Substitutions in a minibinder against a Clostridium DUF5082 domain-containing protein

The binder covers a long, mostly helical surface of a DUF5082 domain-containing protein from Clostridium. Hydrophobic side chains run along this surface between charged and polar ones, and a loop rich in aromatic residues lies at one end. The binder, 81 residues long, lays two helices against it.

Target sequence: MGIAEVNFTINNLNVRKNSLEEKKSQVENIIDDLQKNINNYFNSNKDDFKEFYKSINKLGFTWDWEGNTVEEFEEVLKNEILNNYNNQNAYYTDIQLKLSSKVEEINNSIIQVNNQLSYWKSLRESMLDN

Starting binder sequence: DVERQIREYKEMVERAYRFLSRVEEAIKEGHERRVRERGGELSEEEKRRYRETIRILRRIKRGQLYSGDITVEILRRFKRI

Predicted complex (target, then binder):
């Protein structure tokens, strides 16, 4: 194996490393954007539901929900809000885990490429010391 | 399988939106009943409280759609990686 083949291999490994680093950056940007959306969604909706619940209690008229009293409806509303919140949170948690796992996968690939670069660069050094 | 995740998430947002729409109609019906029972005479306070309740609920409904659109776009970006 000659020095030209060693240099070709090192160049290919550098190209692969750059591609992996770009892909990692893309996934990290997605993680950031998801977290921002979660924070905005939770904060805005939580405050809005609290405000809505208070406003219902101040309406001052009798109304029903499918034959229920106002008090029975408040319990239905709380349960539906809580269930929807729990379902969305579980969904977001699942997506966050998949994204984090992808970053870990890419990091492991970068480690492998760096180990290969170290080996081939050392081989090149030994060939040049001849 | 990102396509299935997008579909499942959209269904969750649509379920929440439909539930809130049913709540809006129930409040509207209750208000209309009160107007009929009082021959159309409501205090400014009663009118304001009704308008405020509907305004808050509609803001919640719009927020569901807005956050939902952002989440779907995030999932599509992940699919392209």

Nothing here is measured in a laboratory: both the structures and the effects of substitutions are computed. Each step is compared with the parent sequence, the best design up to that point. Target residues are identified as such, and all others belong to the binder.

The first step combines R15M, F19Y, I74L and L75P. R15 has no stable contact, F19 lies against target W65, L77 and E80, I74 against target D33 and L34, and L75 against target Y91 and I95. The net result is poorer predicted binding. Y19 hydrogen-bonds to target W65, but M15 and L74 have no lasting partner and P75 only grazes target Q26. Proline probably distorts the second helix, though its effect is not isolated.

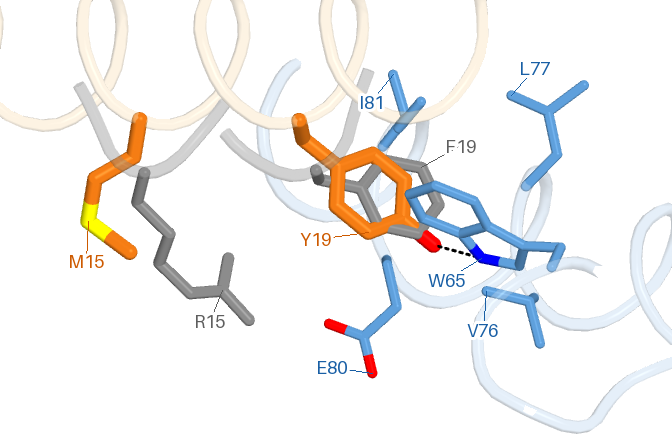
F19Y and R15M near target W65, L77 and E80, with old side chains in gray, new ones in orange and target residues in blue. These views use one predicted model apiece and draw its polar contacts as dashes; a bond that most other predictions lack is treated as absent in the text.

The next step makes Q5L, M12D, R49N and I74L. Q5 hydrogen-bonds to target Y91 and D94, M12 rests on target N87, Q88 and Y91, R49 bonds to the backbone of target K58, and I74 meets target D33 and L34. Predicted binding improves over the parent sequence, and all four substitutions are carried forward. L5 lies against target Y91, I95 and K98, D12 hydrogen-bonds to target N87 and Q88, N49 keeps the backbone bond, and L74 also reaches target I30. Added nonpolar contact and better polar pairing may both contribute.

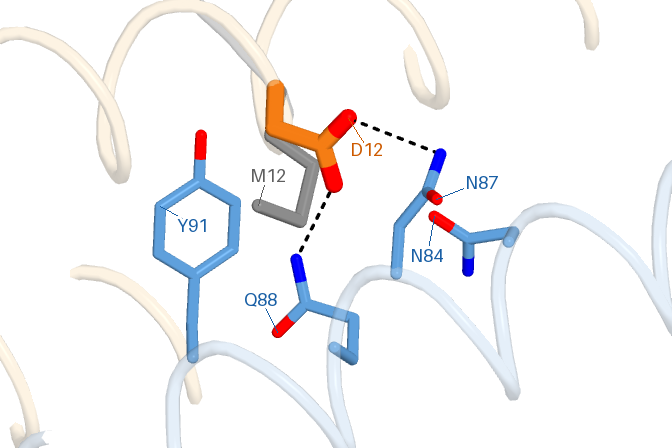
M12D beside target N84, N87, Q88 and Y91.

E29A shortens a first-helix glutamate that has no regular partner on the target. The variant is predicted to bind about as well as the parent sequence and is set aside. Alanine makes no contact either, so the position probably contributes little to the interface.

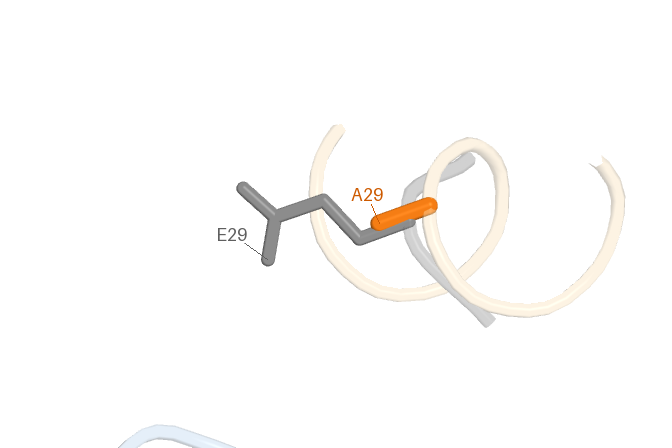
E29A, with no target residue near enough to be drawn.

L20F, V23L, R34Q and R59K come together. L20 touches target F49, V23 touches target F52 and F73, R34 bonds to the backbone of target L59 and rests on target F61, and R59 forms salt bridges with target D48 and E51. When these substitutions enter the parent sequence, predicted binding declines sharply. F20 stays on target F49 and L23 adds target W63 and W65, but Q34 loses the backbone bond, K59 pairs only with target D48, and F19 leaves target L77. Larger side chains may crowd the first helix, although the polar losses could also matter.

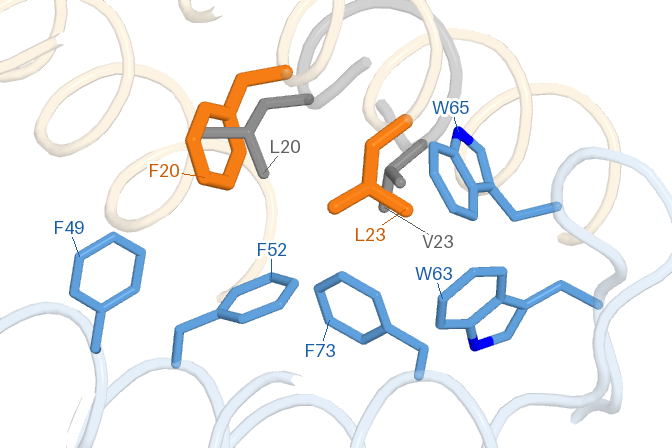
V23L and L20F among target F49, F52, W63, W65 and F73, with the old binder superimposed on the new pose.

R34K and L75N replace the arginine at target L59 and F61 and the leucine on target I95. The overall effect is weaker predicted binding. K34 preserves the arginine's contacts, whereas N75 has no persistent partner. Loss of the hydrophobic leucine is the likelier cause, consistent with the earlier variant containing L75P.

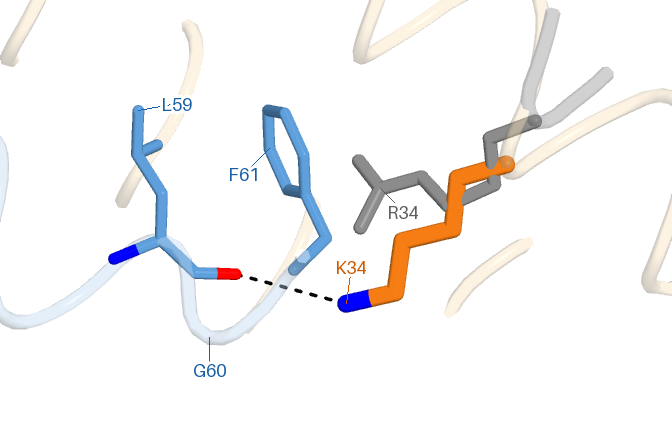
R34K beside target L59, G60 and F61.

A26F and I60F put aromatic rings where alanine touches target W65 and isoleucine touches target D48, F49 and F52. Modelled binding holds steady against the parent sequence, which is retained. F26 spreads over target F61, W63, W65 and F73, and F60 gains target N45 and I81 while leaving target F52. These gains may be offset as L20 loses target F49 and I27 loses target W63.

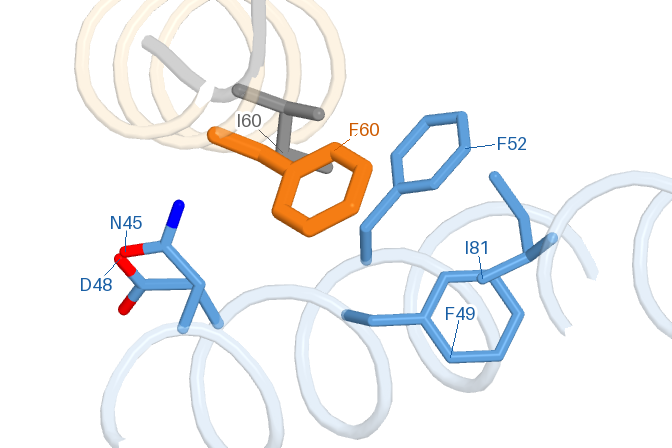
I60F among target N45, D48, F49, F52 and I81.

G30Q adds a side chain where glycine only brushes target F61 and W63. This variant is expected to bind about the same and is not kept. Q30 settles against both rings, but contact with this loop, possibly exposed to solvent, appears to add little.

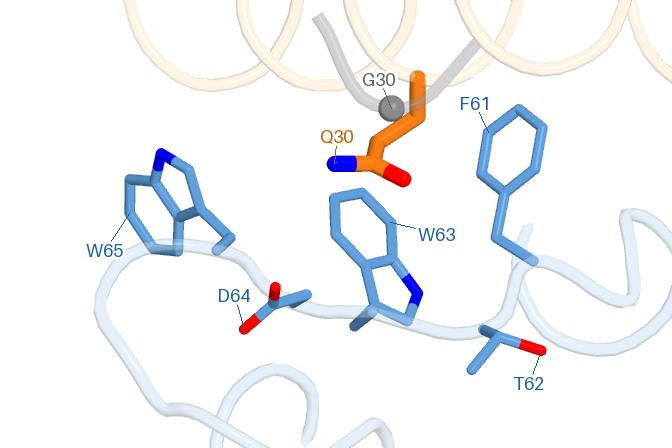
G30Q alongside target residues F61 to W65.

E8W and L74Y alter a glutamate next to target Y91 and a leucine set against target I30, D33 and L34. When the pair is introduced, computed binding falls steeply. W8 stays on target Y91. Y74 keeps the leucine's partners and hydrogen-bonds to target N37, while S67 and T71 lose their bonds to that asparagine. The tyrosine may disrupt this polar network, though a cost from W8 cannot be excluded.

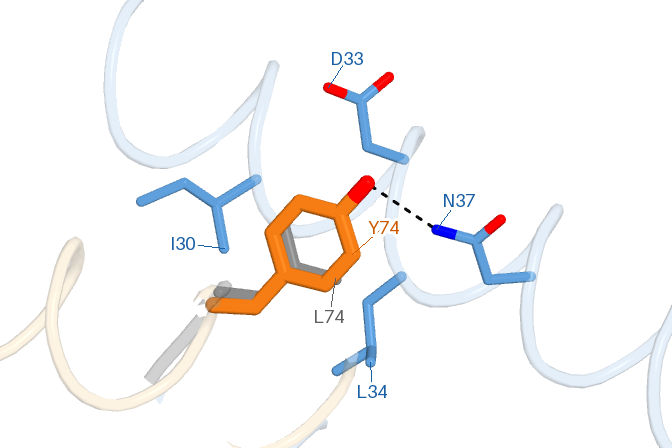
L74Y with target I30, D33, L34 and N37.

R34H, made alone, replaces the arginine that bonds to the backbone of target L59 and leans on target F61. On balance, predicted binding is unaffected, and the parent sequence stands. H34 loses the bond but stays on target F61, joined by H31 and Y50. The bond thus seems dispensable, and its loss is unlikely by itself to explain the decline of the variant containing R34Q.

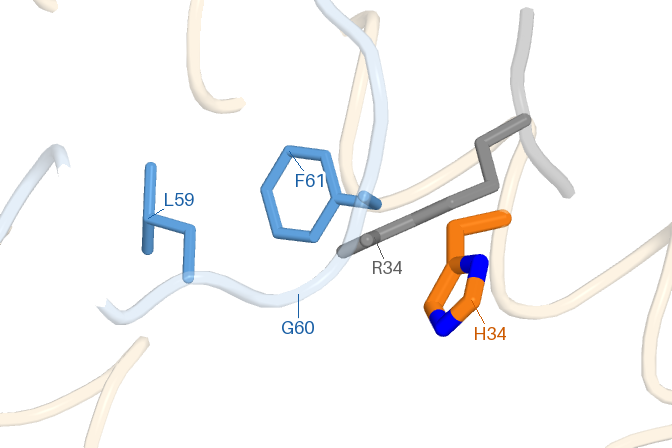
R34H next to target L59, G60 and F61.

A16Y enlarges a first-helix alanine that only just reaches target N84. Predicted binding strengthens relative to the parent sequence, and the substitution is adopted. Y16 lies against target I81 and N84, while H31 regains target F61 and Q64 regains a hydrogen bond to target Y41. The ring probably fills space that alanine leaves empty.

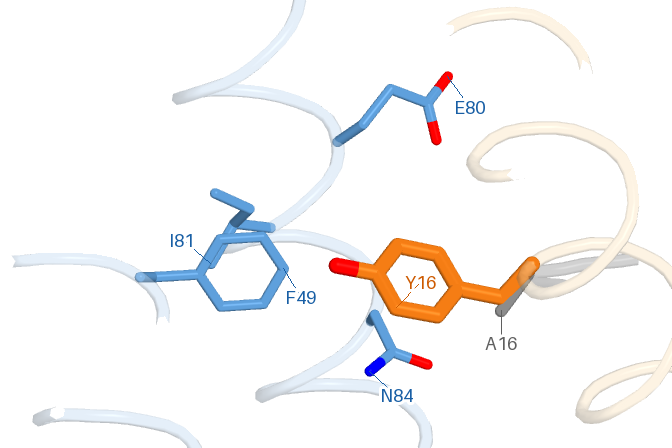
A16Y among target F49, E80, I81 and N84.

I56W and Q64H lie in the second helix, where I56 touches target E51 and F52 and Q64 hydrogen-bonds to target Y41. The variant is predicted to bind better and becomes the parent sequence. W56 extends the contact to target D48, and H64 both bonds to and rests on target Y41. Broader contact from flat rings is a plausible reason, but the contributions of the two cannot be separated.

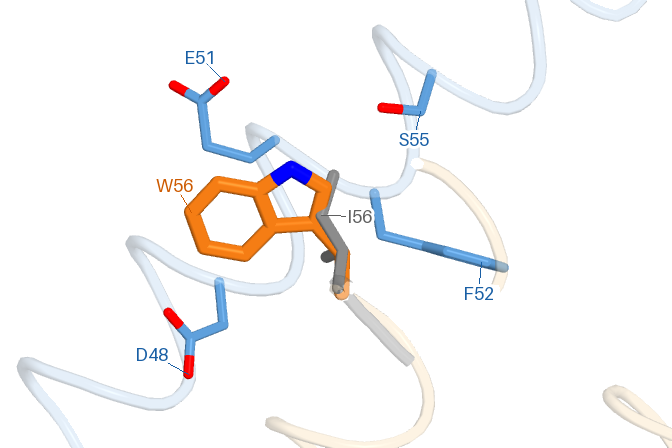
I56W against target D48, E51, F52 and S55.

L20I changes the branching of a side chain in slight contact with target F49. When it is introduced, modelled binding holds steady, and leucine is kept. I20 sits more fully on target F49, but I60 loses target F52 and T53 loses target I56, so the changes may cancel.

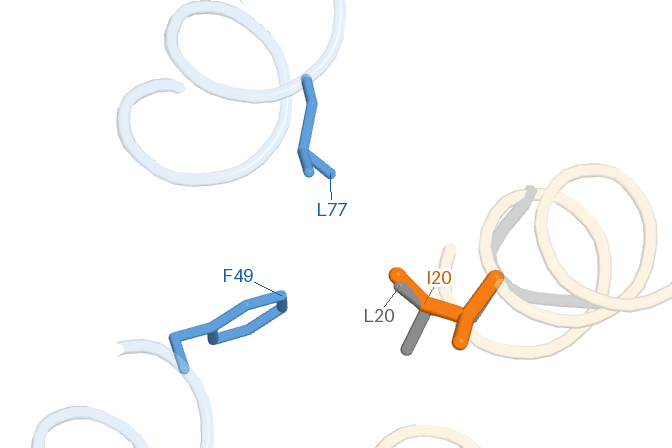
L20I near target F49 and L77.

E8M and G63R replace a glutamate whose backbone bonds to target Y91 and a glycine that skims target Y41. The net result is unchanged predicted binding, and neither is retained. M8 keeps the backbone bond and lies on the ring, while R63 hydrogen-bonds to target S44 and forms a salt bridge with target D48. Such polar pairs may only repay the cost of shedding water.

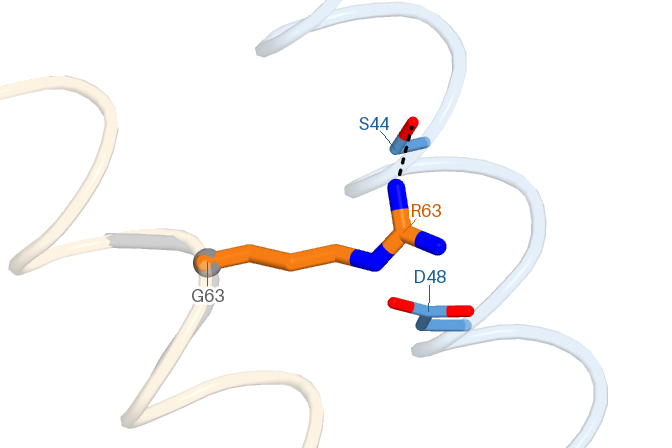
G63R with target S44 and D48.

Y9F, Y16Q, L74I and R77F are made together. Y9 hydrogen-bonds to target Q88, Y16 now rests on target E80 and N84, L74 meets target I30, D33 and L34, and R77 touches target I30 and forms a salt bridge with target D33. Predicted binding deteriorates greatly versus the parent sequence. F9 loses the hydrogen bond, I74 loses target I30, and F77 reaches target Q26 but forfeits the salt bridge. Q16 keeps its neighbours without the bulk of a ring. Any of these losses could contribute.

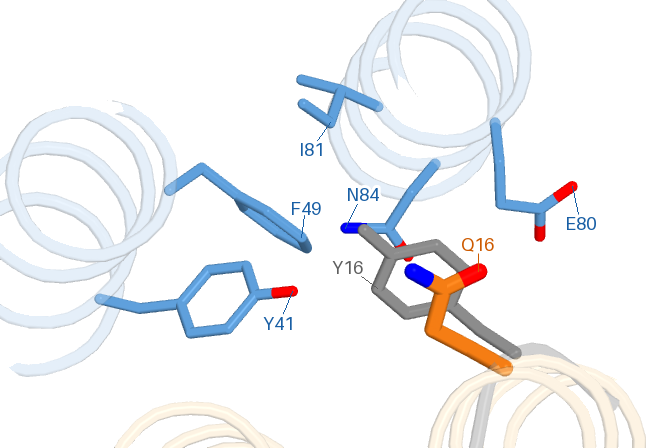
Y16Q among target Y41, F49, E80, I81 and N84.

D12N and E52Y remove two acidic side chains, the first hydrogen-bonded to target N87 and the second scarcely reaching target S55. The variant is expected to bind about equally well and is not carried forward. N12 keeps the bond and Y52 remains marginal, suggesting that hydrogen bonding matters more than charge at position 12.

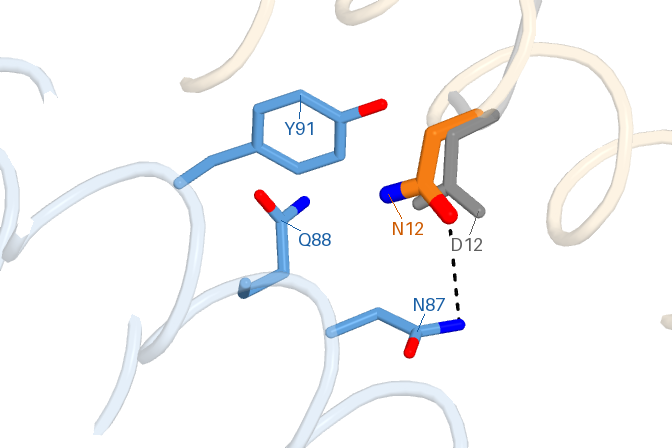
D12N beside target N87, Q88 and Y91.

Another step combines L5K, L20F, Y50W and R77Y. L5 lies on target Y91 and K98, L20 and Y50 lightly touch target F49 and L59 respectively, and R77 pairs with target D33. When these enter the parent sequence, predicted binding drops by a large margin. K5 exchanges its packing for a salt bridge with target D94, F20 contacts target F49 and L77, W50 meets target F61, and Y77 keeps only target I30. L20F and removal of R77 each recur from an earlier large decline, which implicates both without isolating either.

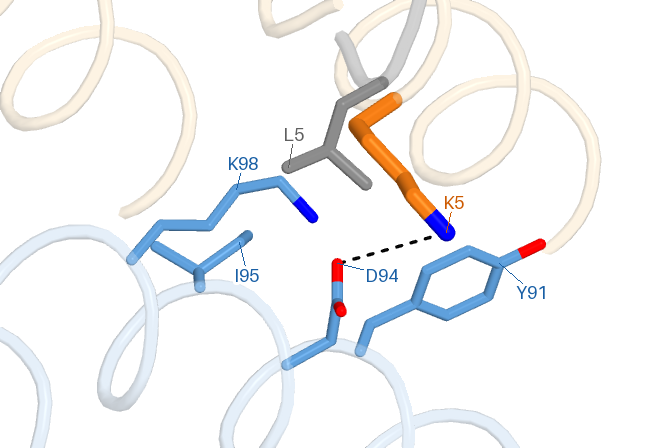
L5K near target Y91, D94, I95 and K98.

H31Q replaces a histidine resting on target F61. Overall, computed binding is unaffected, and histidine stays. Q31 makes no lasting contact and R34 also leaves target F61, so contact with that ring appears to carry little weight.

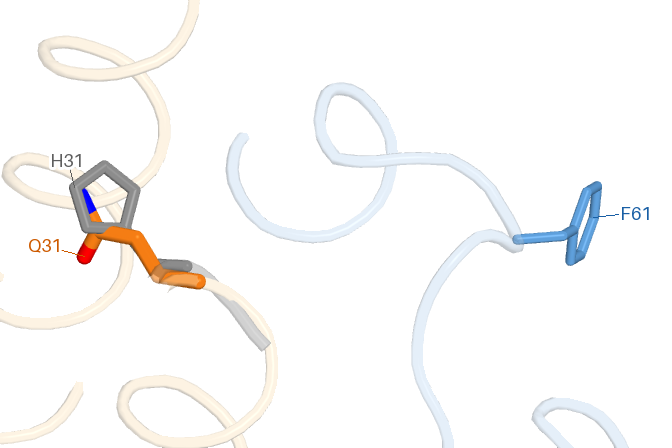
H31Q beside target F61.

R22E, V23I, A26R and I81V follow. R22 forms a salt bridge with target E66, V23 touches target F73, A26 touches target W63 and W65, and the binder's terminal I81 meets target K23, Q26 and V27. Predicted binding stays level with the parent sequence, which remains in place. E22 loses the salt bridge but R26 takes it over, probably compensating. I23 adds target W65, and V81 keeps the isoleucine's partners.

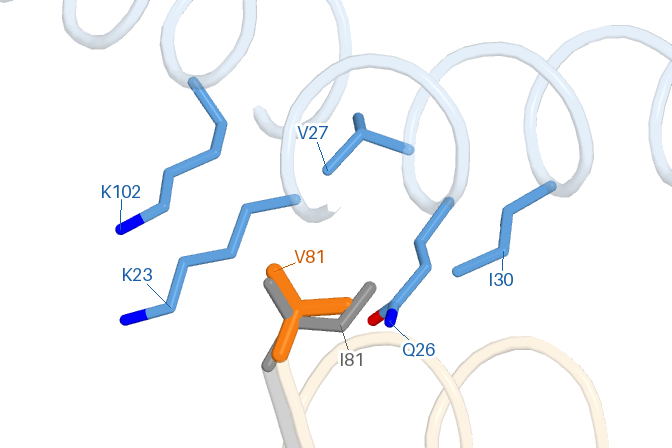
I81V among target K23, Q26, V27, I30 and K102.

Y16F removes the hydroxyl from the ring lying on target E80 and N84. The variant is predicted to bind about the same, and tyrosine is retained. F16 keeps those partners and also meets target F49 and I81, which suggests that the benefit of A16Y comes from the ring itself.

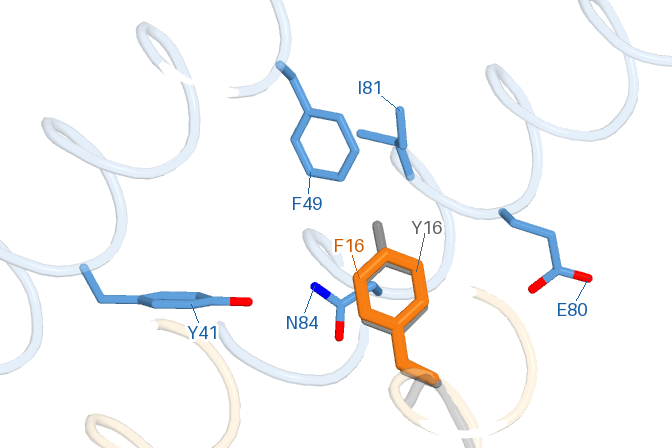
Y16F among target Y41, F49, E80, I81 and N84.

The best design overall carries Q5L, M12D, A16Y, R49N, I56W, Q64H and I74L, and is predicted to bind far better than the starting design.

Final binder sequence: DVERLIREYKEDVERYYRFLSRVEEAIKEGHERRVRERGGELSEEEKRNYRETIRWLRRIKRGHLYSGDITVELLRRFKRI

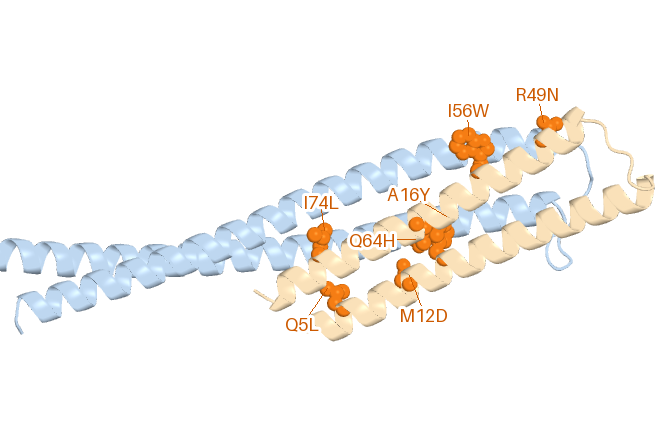
The final complex, with the target in pale blue, the binder in pale orange and side chains that differ from the start as orange spheres.

On the binder's first helix, the predictions favor an aromatic ring at position 16, facing target E80, I81 and N84. This is the only gain traced to a single substitution, and either tyrosine or phenylalanine serves. With less certainty, because they arrive in a group, the predictions favor leucine at position 5 against target Y91 and K98 and a short hydrogen-bonding side chain at position 12 for target N87. On the second helix they favor W56 over target D48, E51 and F52 together with H64 at target Y41, the small polar S67 and T71 at target N37, leucines at positions 74 and 75 against target I30, L34 and I95, and R77 paired with target D33.

Judging from combined substitutions, the predictions disfavor phenylalanine at position 20, tyrosine at 74, proline or asparagine at 75, and an aromatic ring in place of R77. Extra contacts with the target's aromatic loop bring no predicted gain. The favored binder fills open space along the target's helices while leaving the neighbouring packing and polar pairs intact.